# Docking a small binder against the RusA family crossover junction endodeoxyribonuclease of unclassified Roseibium

Target, RusA family crossover junction endodeoxyribonuclease: MTENWLSLPFPPSVNAMYRNVSGKGRVKSADYKKWEKQAGFLILEAKPRPHTGPVRISYTFGAKSGRWDMSNFIKAIEDLLVTHGLIEDDSAKIIKRFTVTQNPNLEGVLVRVTGGGIKEGEHDP

Starting binder: QLLGKYAFLEEFDRMLKAGATEAELKAFADANGVKFIAEGFDPKELDKEFTITFDFLNEPAAQ

The predicted pose of the binder on its target:
Amino acid sequence: MTENWLSLPFPPSVNAMYRNVSGKGRVKSADYKKWEKQAGFLILEAKPRPHTGPVRISYTFGAKSGRWDMSNFIKAIEDLLVTHGLIEDDSAKIIKRFTVTQNPNLEGVLVRVTGGGIKEGEHDP
Amino acid sequence: QLLGKYAFLEEFDRMLKAGATEAELKAFADANGVKFIAEGFDPKELDKEFTITFDFLNEPAAQ
């Protein structure tokens, strides 16, 4: 059993992730950068197993997010997973399936990455 | 042409916010080679418990 859930804060809403900067276009907002730092710290603390090759991802979002914004939440989280080396990239060639569950009793977001049946040398000696 | 993963998800969200039915969302997913499976899902009740799954078993066209 190698199922581990990462518990992360909600990413900012789509309207709060980016802002327009004259001469630069769209850049990450201060709220988005803060979320990346907080979520990144939680990832480093949890030390989840990195996966090579195809994966499946399960997301659980709490209803307290206020508004449905699946594409932006998932994009922010998957970018972070790639940055921390937990998955190779965020394309459909790597993320073959993902499931989104809304759980009204959850605060924040739970994320679980599972290999698509590919066996790594799993060992916790 | 088939949409890439994030473009697909962005349009899915837009259609959902615009009042699309589950049948319309499923048809959109089918047109893009994405298997969309839902349990307890009602586009009009997004504050309830539900599960949706997206399968990209077929590779998208060029991204």
């Amino acid at each position: 059993m190698t199922e581990n859930w990462l518990s992360l804060p909600f990413p900012p809403s789509v309207n709060a992730m980016y802002r327009n900067v004259s001469g630069k276009g769209r850049v990450k907002s201060a709220d988005y950068k803060k979320w990346e730092k907080q979520a990144g710290f939680l990832i480093l603390e949890a030390k989840p197993r990195p996966h090579t090759g195809p994966v499946r991802i399960s997301y659980t979002f709490g209803a307290k997010s206020g508004r449905w914004d699946m594409s932006n939440f998932i994009k922010a989280i998957e970018d972070l997973l790639v940055t921390h080396g937990l998955i190779e990239d965020d394309s459909a060639k790597i993320i073959k399936r993902f499931t989104v569950t809304q759980n009204p009793n959850l605060e924040g977001v739970l994320v679980r990455v599972t290999g698509g049946g590919i066996k790594e040398g799993e060992h916790d000696p | 042409q088939l949409l890439g993963k994030y473009a697909f998800l962005e349009e899915f969200d837009r259609m959902l916010k615009a009042g699309a039915t589950e049948a319309e969302l499923k048809a959109f997913a089918d047109a893009n080679g994405v298997k969309f499976i839902a349990e307890g899902f009602d586009p009009k009740e997004l504050d309830k418990e539900f599960t949706i799954t997206f399968d990209f078993l077929n590779e998208p066209a060029a991204q």

None of this was measured: the structures and the outcomes were computed alike.

## Helix 1 beside strand 2

The first variant carried p.Leu9Ser, on the binder's helix 1, and p.Phe54Met, on its strand 2. With the pair in place, the binder was predicted to grip the target about the same, so the starting design stayed the reference. Leu9 had packed on the target's Ser71 and Phe98; Ser9 kept only Ser71. Phe54 had packed on the target's Met70 and Phe98, and Met54 kept only Phe98, while the backbone pairing with Phe98 survived. Lys5 of the binder gained packing on the target's Ile95, which may have offset some of the loss.

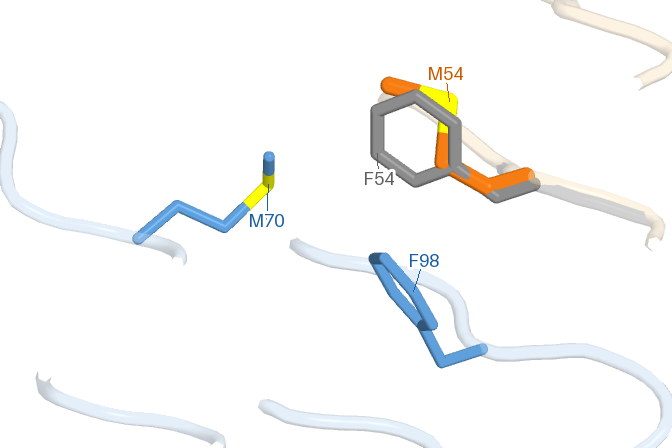
Binder substitution p.Phe54Met, with the old side chain in gray, the new one in orange and the target's Met70 and Phe98 in blue. Throughout, dashed lines are the polar contacts of just the one model drawn; the text goes by what most predictions agree on, which may be fewer bonds.

Next came p.Phe12Glu, also on helix 1. Should it be made, recognition of the target was predicted to improve, and this variant became the reference. Phe12 had packed on the target's Met70, whereas Glu12 scarcely met it. Elsewhere, the binder's Lys17 lost its salt bridge with the target's Asp69, and Lys48 and Glu49 each lost a contact; Asp13 gained packing on Asp69. On balance contacts were given up, so they do not explain the gain.

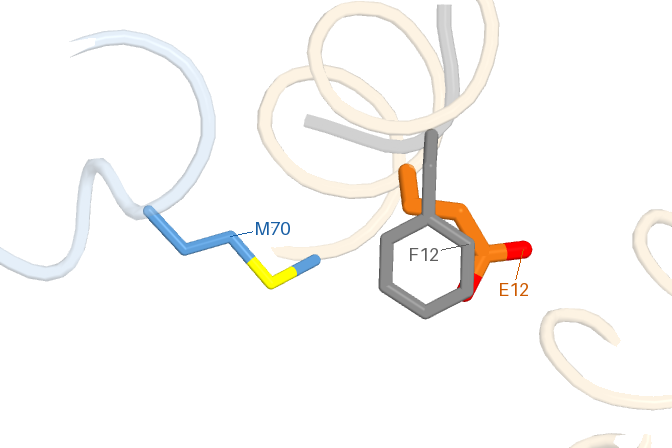
Binder substitution p.Phe12Glu beside the target's Met70.

The following variant was p.Lys5Arg, near the start of helix 1. Its classification was affinity-reducing, as a prediction, and the reference stood. Lys5 had formed a salt bridge with the target's Glu78, hydrogen-bonded to the backbone of Asp90 and packed on Phe98. Arg5 kept all three and added packing on the target's Ala92 and Ile95. Both side chains are positively charged, and nothing in these contacts accounts for the drop.

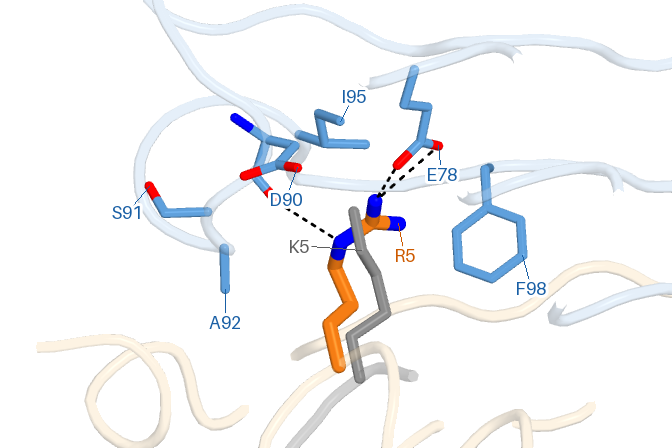
Binder substitution p.Lys5Arg, with the target's Glu78, Asp90, Ser91, Ala92, Ile95 and Phe98.

## The loop running into strand 2

Here the variant paired p.Glu49Val, in the loop, with p.Phe50Glu, at the start of strand 2. A note on this pair: it was predicted to weaken affinity for the target by a large margin, and the reference was kept. Phe50 had packed on the target's Trp68 and Gln102 and paired with Gln102 backbone to backbone. Glu50 made only slight contact with Val100, Thr101 and Gln102, and the whole binder shifted in its modelled pose. Position 49 had made slight contacts before, and Val49 made fewer. A likely reason is that a charged side chain is a poor replacement for an aromatic one against Trp68, though the two substitutions were not separated.

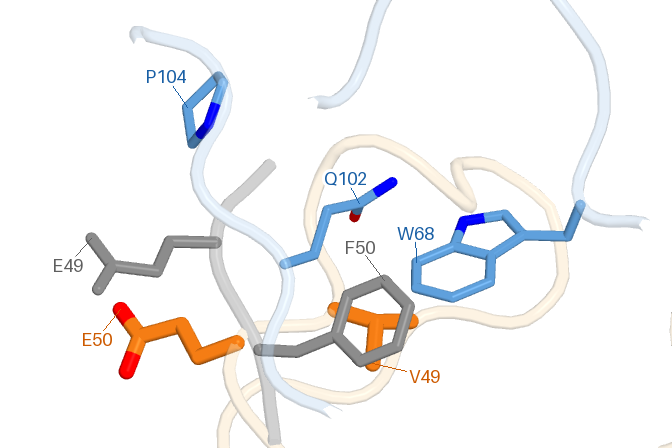
Binder substitutions p.Phe50Glu and p.Glu49Val, with the target's Trp68, Gln102 and Pro104.

Then three substitutions went in together: p.Lys5Thr on helix 1, p.Asp47Thr in the loop before strand 2, and p.Ala62Asp near the binder's end. Set against the reference, the variant was predicted to underperform it badly, and it was not carried forward. The model gave no reliable placement for the new residues, so their contacts cannot be read. Of the old ones, Lys5 had the salt bridge with the target's Glu78, Asp47 made only slight contacts, and Ala62 had no steady contact. Losing the positive charge opposite Glu78 may have contributed, but the variant does not isolate it.

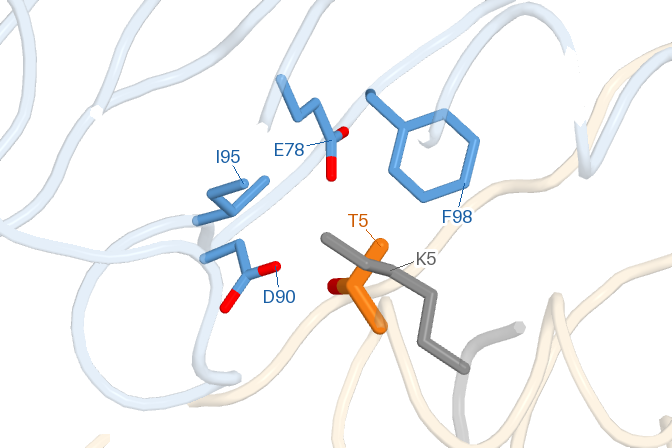
Binder substitution p.Lys5Thr, with the target's Glu78, Asp90, Ile95 and Phe98.

## Helix 1 and the Gln102 edge

The next variant combined p.Lys5Arg and p.Leu9Ile on helix 1 with p.Glu45Asn in the loop. Should all three be made, recognition of the target was predicted to improve, and the combination became the new reference. Arg5 held the salt bridge with the target's Glu78 and the hydrogen bond to the backbone of Asp90, and packed on Ala92 and Ile95. Leu9 had packed on Met70, Ser71, Ile74 and Phe98; Ile9 kept Ser71 and Phe98. Position 45 had no steady target contact either way. The binder's Lys17 regained its salt bridge with Asp69 and packed on Trp68. Since p.Lys5Arg alone had been predicted to hurt, the companions, or the combination, probably mattered.

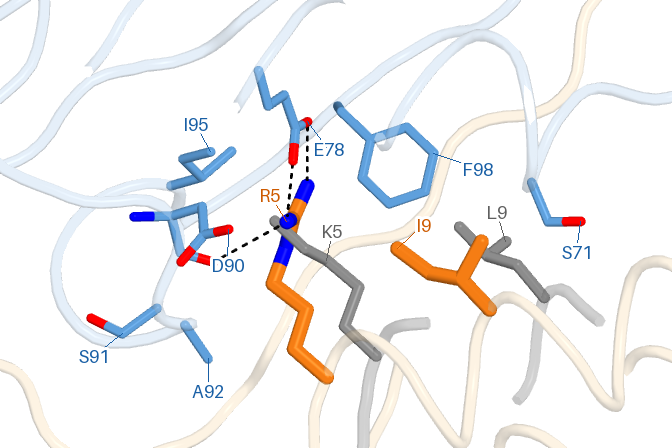
Binder substitutions p.Lys5Arg and p.Leu9Ile, with the target's Ser71, Glu78, Asp90, Ser91, Ala92, Ile95 and Phe98.

From that reference, p.Lys48Gly in the loop was joined to p.Phe54Met on strand 2. With both, the binder was predicted to grip the target worse, and the reference was unchanged. Residue 48 bonded to the target's Gln102 through its own backbone, and glycine preserved that. Met54 again kept Phe98 and the backbone pairing but lost Met70. The smaller hydrophobic contact is a plausible cause, although p.Lys48Gly could have contributed.

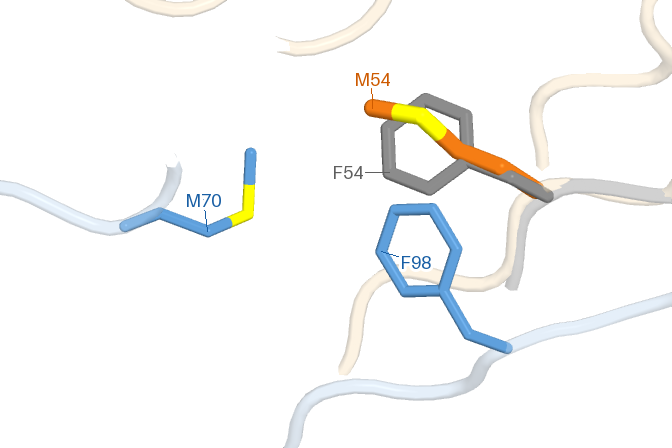
Binder substitution p.Phe54Met, with the target's Met70 and Phe98, in the variant that also carried p.Lys48Gly.

Two helix 1 substitutions followed, p.Glu10Asp and p.Lys17Tyr. The pair was classified as strongly affinity-reducing, again by prediction, and it was dropped. Glu10 had only brushed the target's Ser71, while Lys17 packed on Trp68 and formed a salt bridge with Asp69. The model could not place either new residue with confidence. Tyrosine carries no positive charge to answer Asp69, which may be part of the reason.

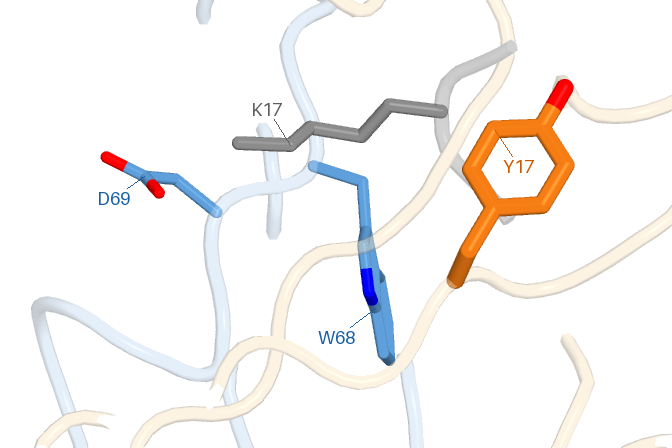
Binder substitution p.Lys17Tyr, with the variant laid onto the earlier design's pose beside the target's Trp68 and Asp69.

Back in the loop, the variant was p.Lys48Gln. The note on this one: predicted to leave affinity for the target as it was, so the reference stayed. Lys48 had used its backbone to bond with the target's Gln102. Gln48 no longer showed that bond and touched Gln102 and Pro104 only lightly. The inference is that this one contact was not carrying much.

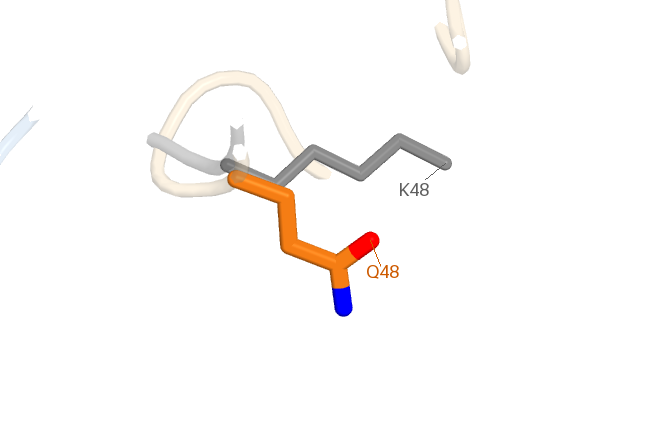
Binder substitution p.Lys48Gln, with no target residue close enough to be drawn.

The next variant placed p.Arg5Gln, p.Tyr6Ile and p.Asp13Glu along helix 1. Measured only against the reference's own prediction, it was expected to fall far short, and the reference held. Gln5 lost the salt bridge with the target's Glu78, bonding to the backbone of Ile95 instead. Tyr6 had hydrogen-bonded to the backbone of Ser71, and Ile6 retained only packing on Lys75. Glu13 kept bonds to Ser71 and to the backbone of Met70 but lost the one to Trp68. The binder's Lys17 also lost its salt bridge with Asp69. Fewer charged and polar partnerships fit the result, without showing which substitution did most.

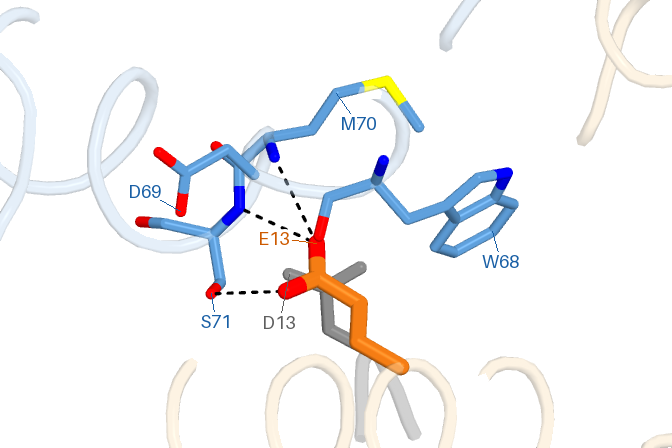
Binder substitution p.Asp13Glu, with the target's Trp68, Asp69, Met70 and Ser71.

## Strand 2 alongside Arg97

On strand 2, the variant was p.Asp55Tyr. Should it be made, recognition of the target was predicted to continue unaltered, and the reference was retained. Asp55 had formed a salt bridge with the target's Arg97; Tyr55 packed on Arg97 instead. The binder's Phe56 lost its packing on Lys96. Contact between an aromatic ring and Arg97 may have made up for the missing charge pair.

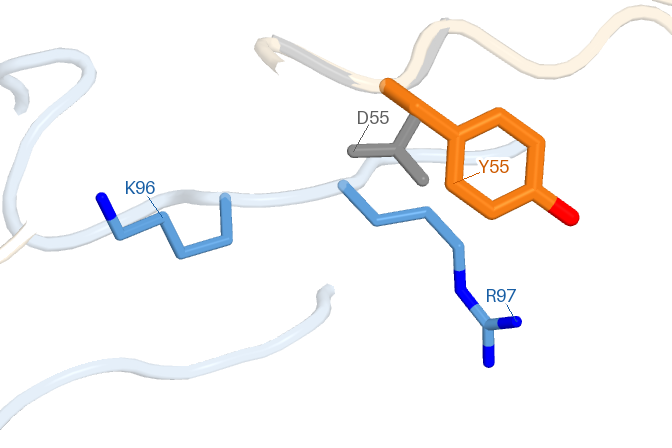
Binder substitution p.Asp55Tyr, with the target's Lys96 and Arg97.

One residue earlier on the same strand, p.Phe54Met was made alone. With it, the binder was predicted to grip the target worse, and Phe54 stayed in the reference. The packing on the target's Met70 went, while that on Phe98 and the backbone pairing remained. The binder's Asp47 gained a hydrogen bond to the backbone of Ser65. Here the substitution was isolated, and the loss of hydrophobic contact with Met70 is the likeliest reading.

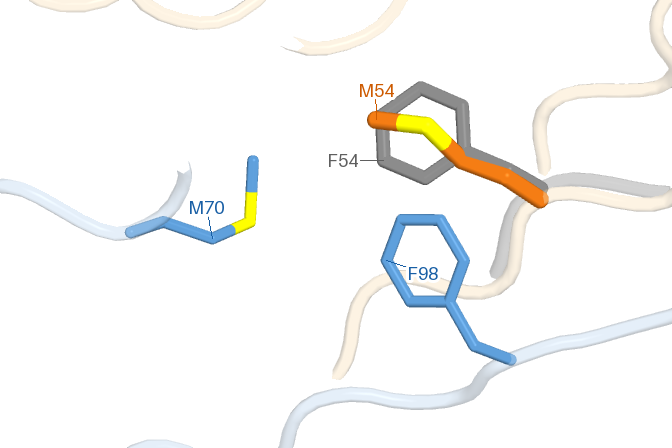
Binder substitution p.Phe54Met, made alone, with the target's Met70 and Phe98.

Another variant brought together p.Ile9Leu and p.Asp13Ser on helix 1 and p.Glu49Phe in the loop. Its classification was affinity-reducing, by prediction, and the reference was not replaced. Leu9 gained packing on the target's Ile74, and Phe49 packed on Asn103 and Pro104. Asp13, however, had bonded to Trp68, to Ser71 and to the backbones of Met70 and Ser71; Ser13 bonded only to Asp69. Losing that polar network may have outweighed the added packing, but the three were not tested apart.

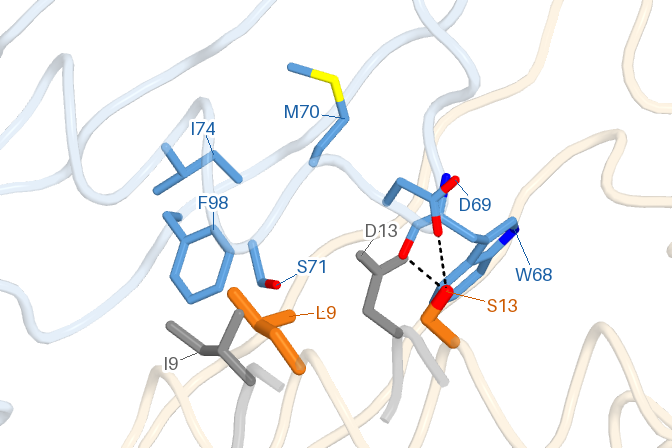
Binder substitutions p.Asp13Ser and p.Ile9Leu, with the target's Trp68, Asp69, Met70, Ser71, Ile74 and Phe98.

Then p.Leu16Ile on helix 1 was paired with p.Asp55Glu on strand 2. The note on this pair: predicted to improve affinity for the target, which made it the new reference. Ile16 packed on the target's Trp68 just as Leu16 had. Glu55 gave up the salt bridge with Arg97 but packed on both Arg97 and Ile118. Elsewhere in the binder, Lys17 gained packing on Asp69, Leu46 on Trp68 and Glu49 on Pro104. Glutamate's longer side chain may help it reach Ile118, yet neither substitution can claim the gain.

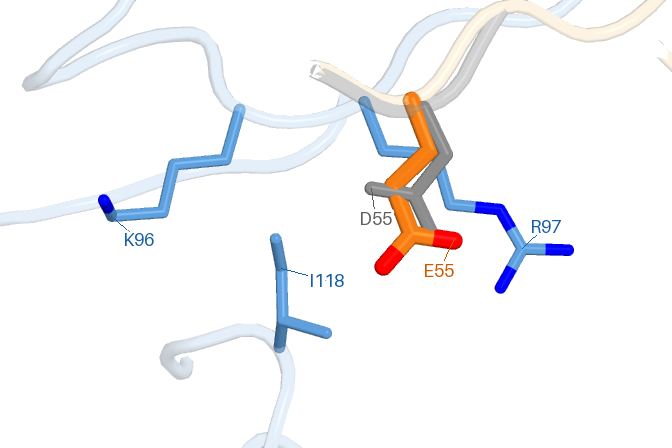
Binder substitution p.Asp55Glu, with the target's Lys96, Arg97 and Ile118.

## The charged and polar face of helix 1

At the start of the helix, the variant was p.Arg5Lys. Against the reference it was predicted to come out level, and Arg5 was kept. Lys5 retained the salt bridge with the target's Glu78, the hydrogen bond to the backbone of Asp90 and the packing on Ala92 and Ile95, adding Ser91. Either positive charge seems able to answer Glu78 in this setting.

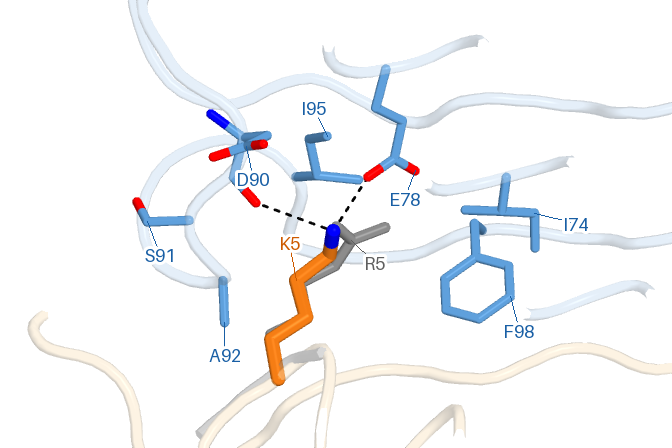
Binder substitution p.Arg5Lys, with the target's Ile74, Glu78, Asp90, Ser91, Ala92, Ile95 and Phe98.

Mid-helix, p.Asp13Val was made alone. Should it be made, recognition of the target was predicted to deteriorate sharply, and the reference stood. Asp13 had its hydrogen bonds to the target's Trp68 and Ser71 and to the backbones of Met70 and Ser71, despite sitting close to the like-charged Asp69. Val13 only grazed Trp68, Met70 and Ser71. Valine's side chain cannot hydrogen-bond, which probably explains much of the fall.

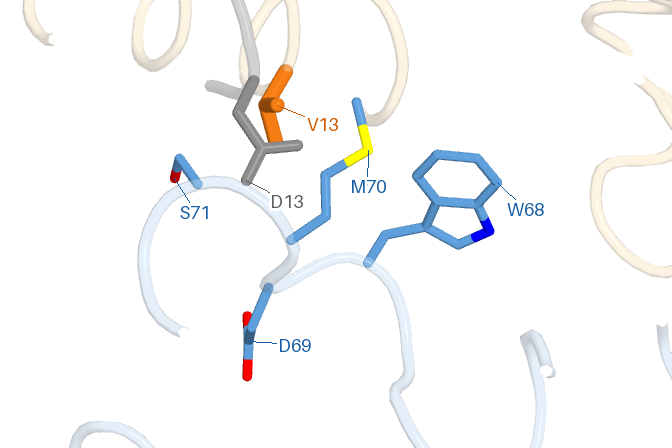
Binder substitution p.Asp13Val, with the target's Trp68, Asp69, Met70 and Ser71.

A further variant joined p.Tyr6Phe and p.Asp13Asn on helix 1 to p.Glu55Tyr on strand 2. With all three, the binder was predicted to grip the target far worse, and none was carried forward. Tyr6 had hydrogen-bonded to the target's Glu78 and Asp90 and packed on both and on Lys75; Phe6 kept only Lys75. Asn13 still bonded to Trp68, Ser71 and the backbone of Met70, and added Asp69. Tyr55 kept Arg97 but lost Ile118. Phenylalanine lacks tyrosine's hydroxyl, a likely but unisolated part of the loss.

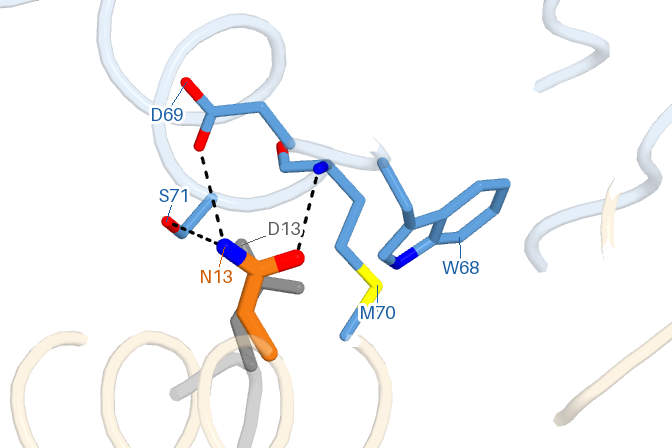
Binder substitution p.Asp13Asn, with the target's Trp68, Asp69, Met70 and Ser71.

The best design overall was therefore the reference set by p.Leu16Ile with p.Asp55Glu, which also carried p.Lys5Arg, p.Leu9Ile, p.Phe12Glu and p.Glu45Asn. It was predicted to bind far better than the starting design.

Best design: QLLGRYAFIEEEDRMIKAGATEAELKAFADANGVKFIAEGFDPKNLDKEFTITFEFLNEPAAQ

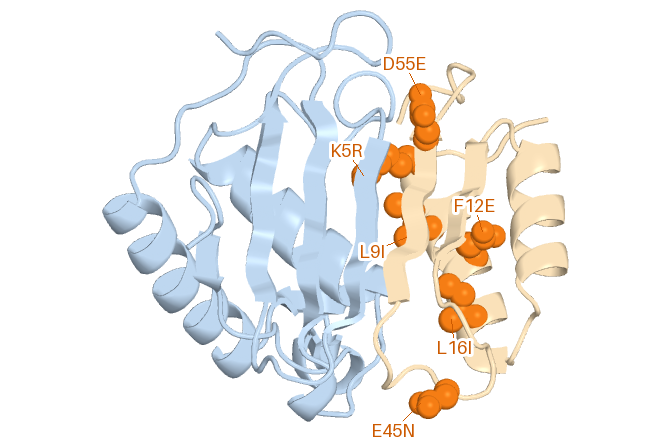
The whole complex of the final design, with the target in pale blue, the binder in pale orange and the side chains that differ from the start as orange spheres.

## What this target wants from a binder

On helix 1, the predictions favor an aspartate at position 13, bonded around the target's Trp68, Met70 and Ser71. Valine alone was costly there, and serine, glutamate and asparagine all appeared in losing combinations. Position 5 wants a positive charge for Glu78; arginine and lysine traded places depending on the background. Lysine at 17, facing Asp69, and tyrosine at 6 also look worth keeping, though their replacements were never tested alone. Position 12 favored glutamate over phenylalanine, for reasons the contacts leave open. Isoleucine at 9 and 16 sat in winning combinations, without separate proof.

On strand 2, the predictions favor phenylalanine at 54, against Met70 and Phe98: methionine lost in isolation, although it passed as neutral beside p.Leu9Ser in the starting design. An aromatic at 50 suits Trp68, and glutamate there came with a large predicted loss, in company with p.Glu49Val. Position 55, by Arg97, is more forgiving: aspartate and tyrosine ranked alike, and glutamate arrived with a gain. Loop position 48 tolerated glutamine.

What to avoid, then, is stripping charge or hydrogen bonding from the helix where it meets Glu78, Asp69 and Ser71, or trimming the aromatic packing of the strand. Extra contacts alone are a weak guide, since some variants gained them and were still predicted to bind worse.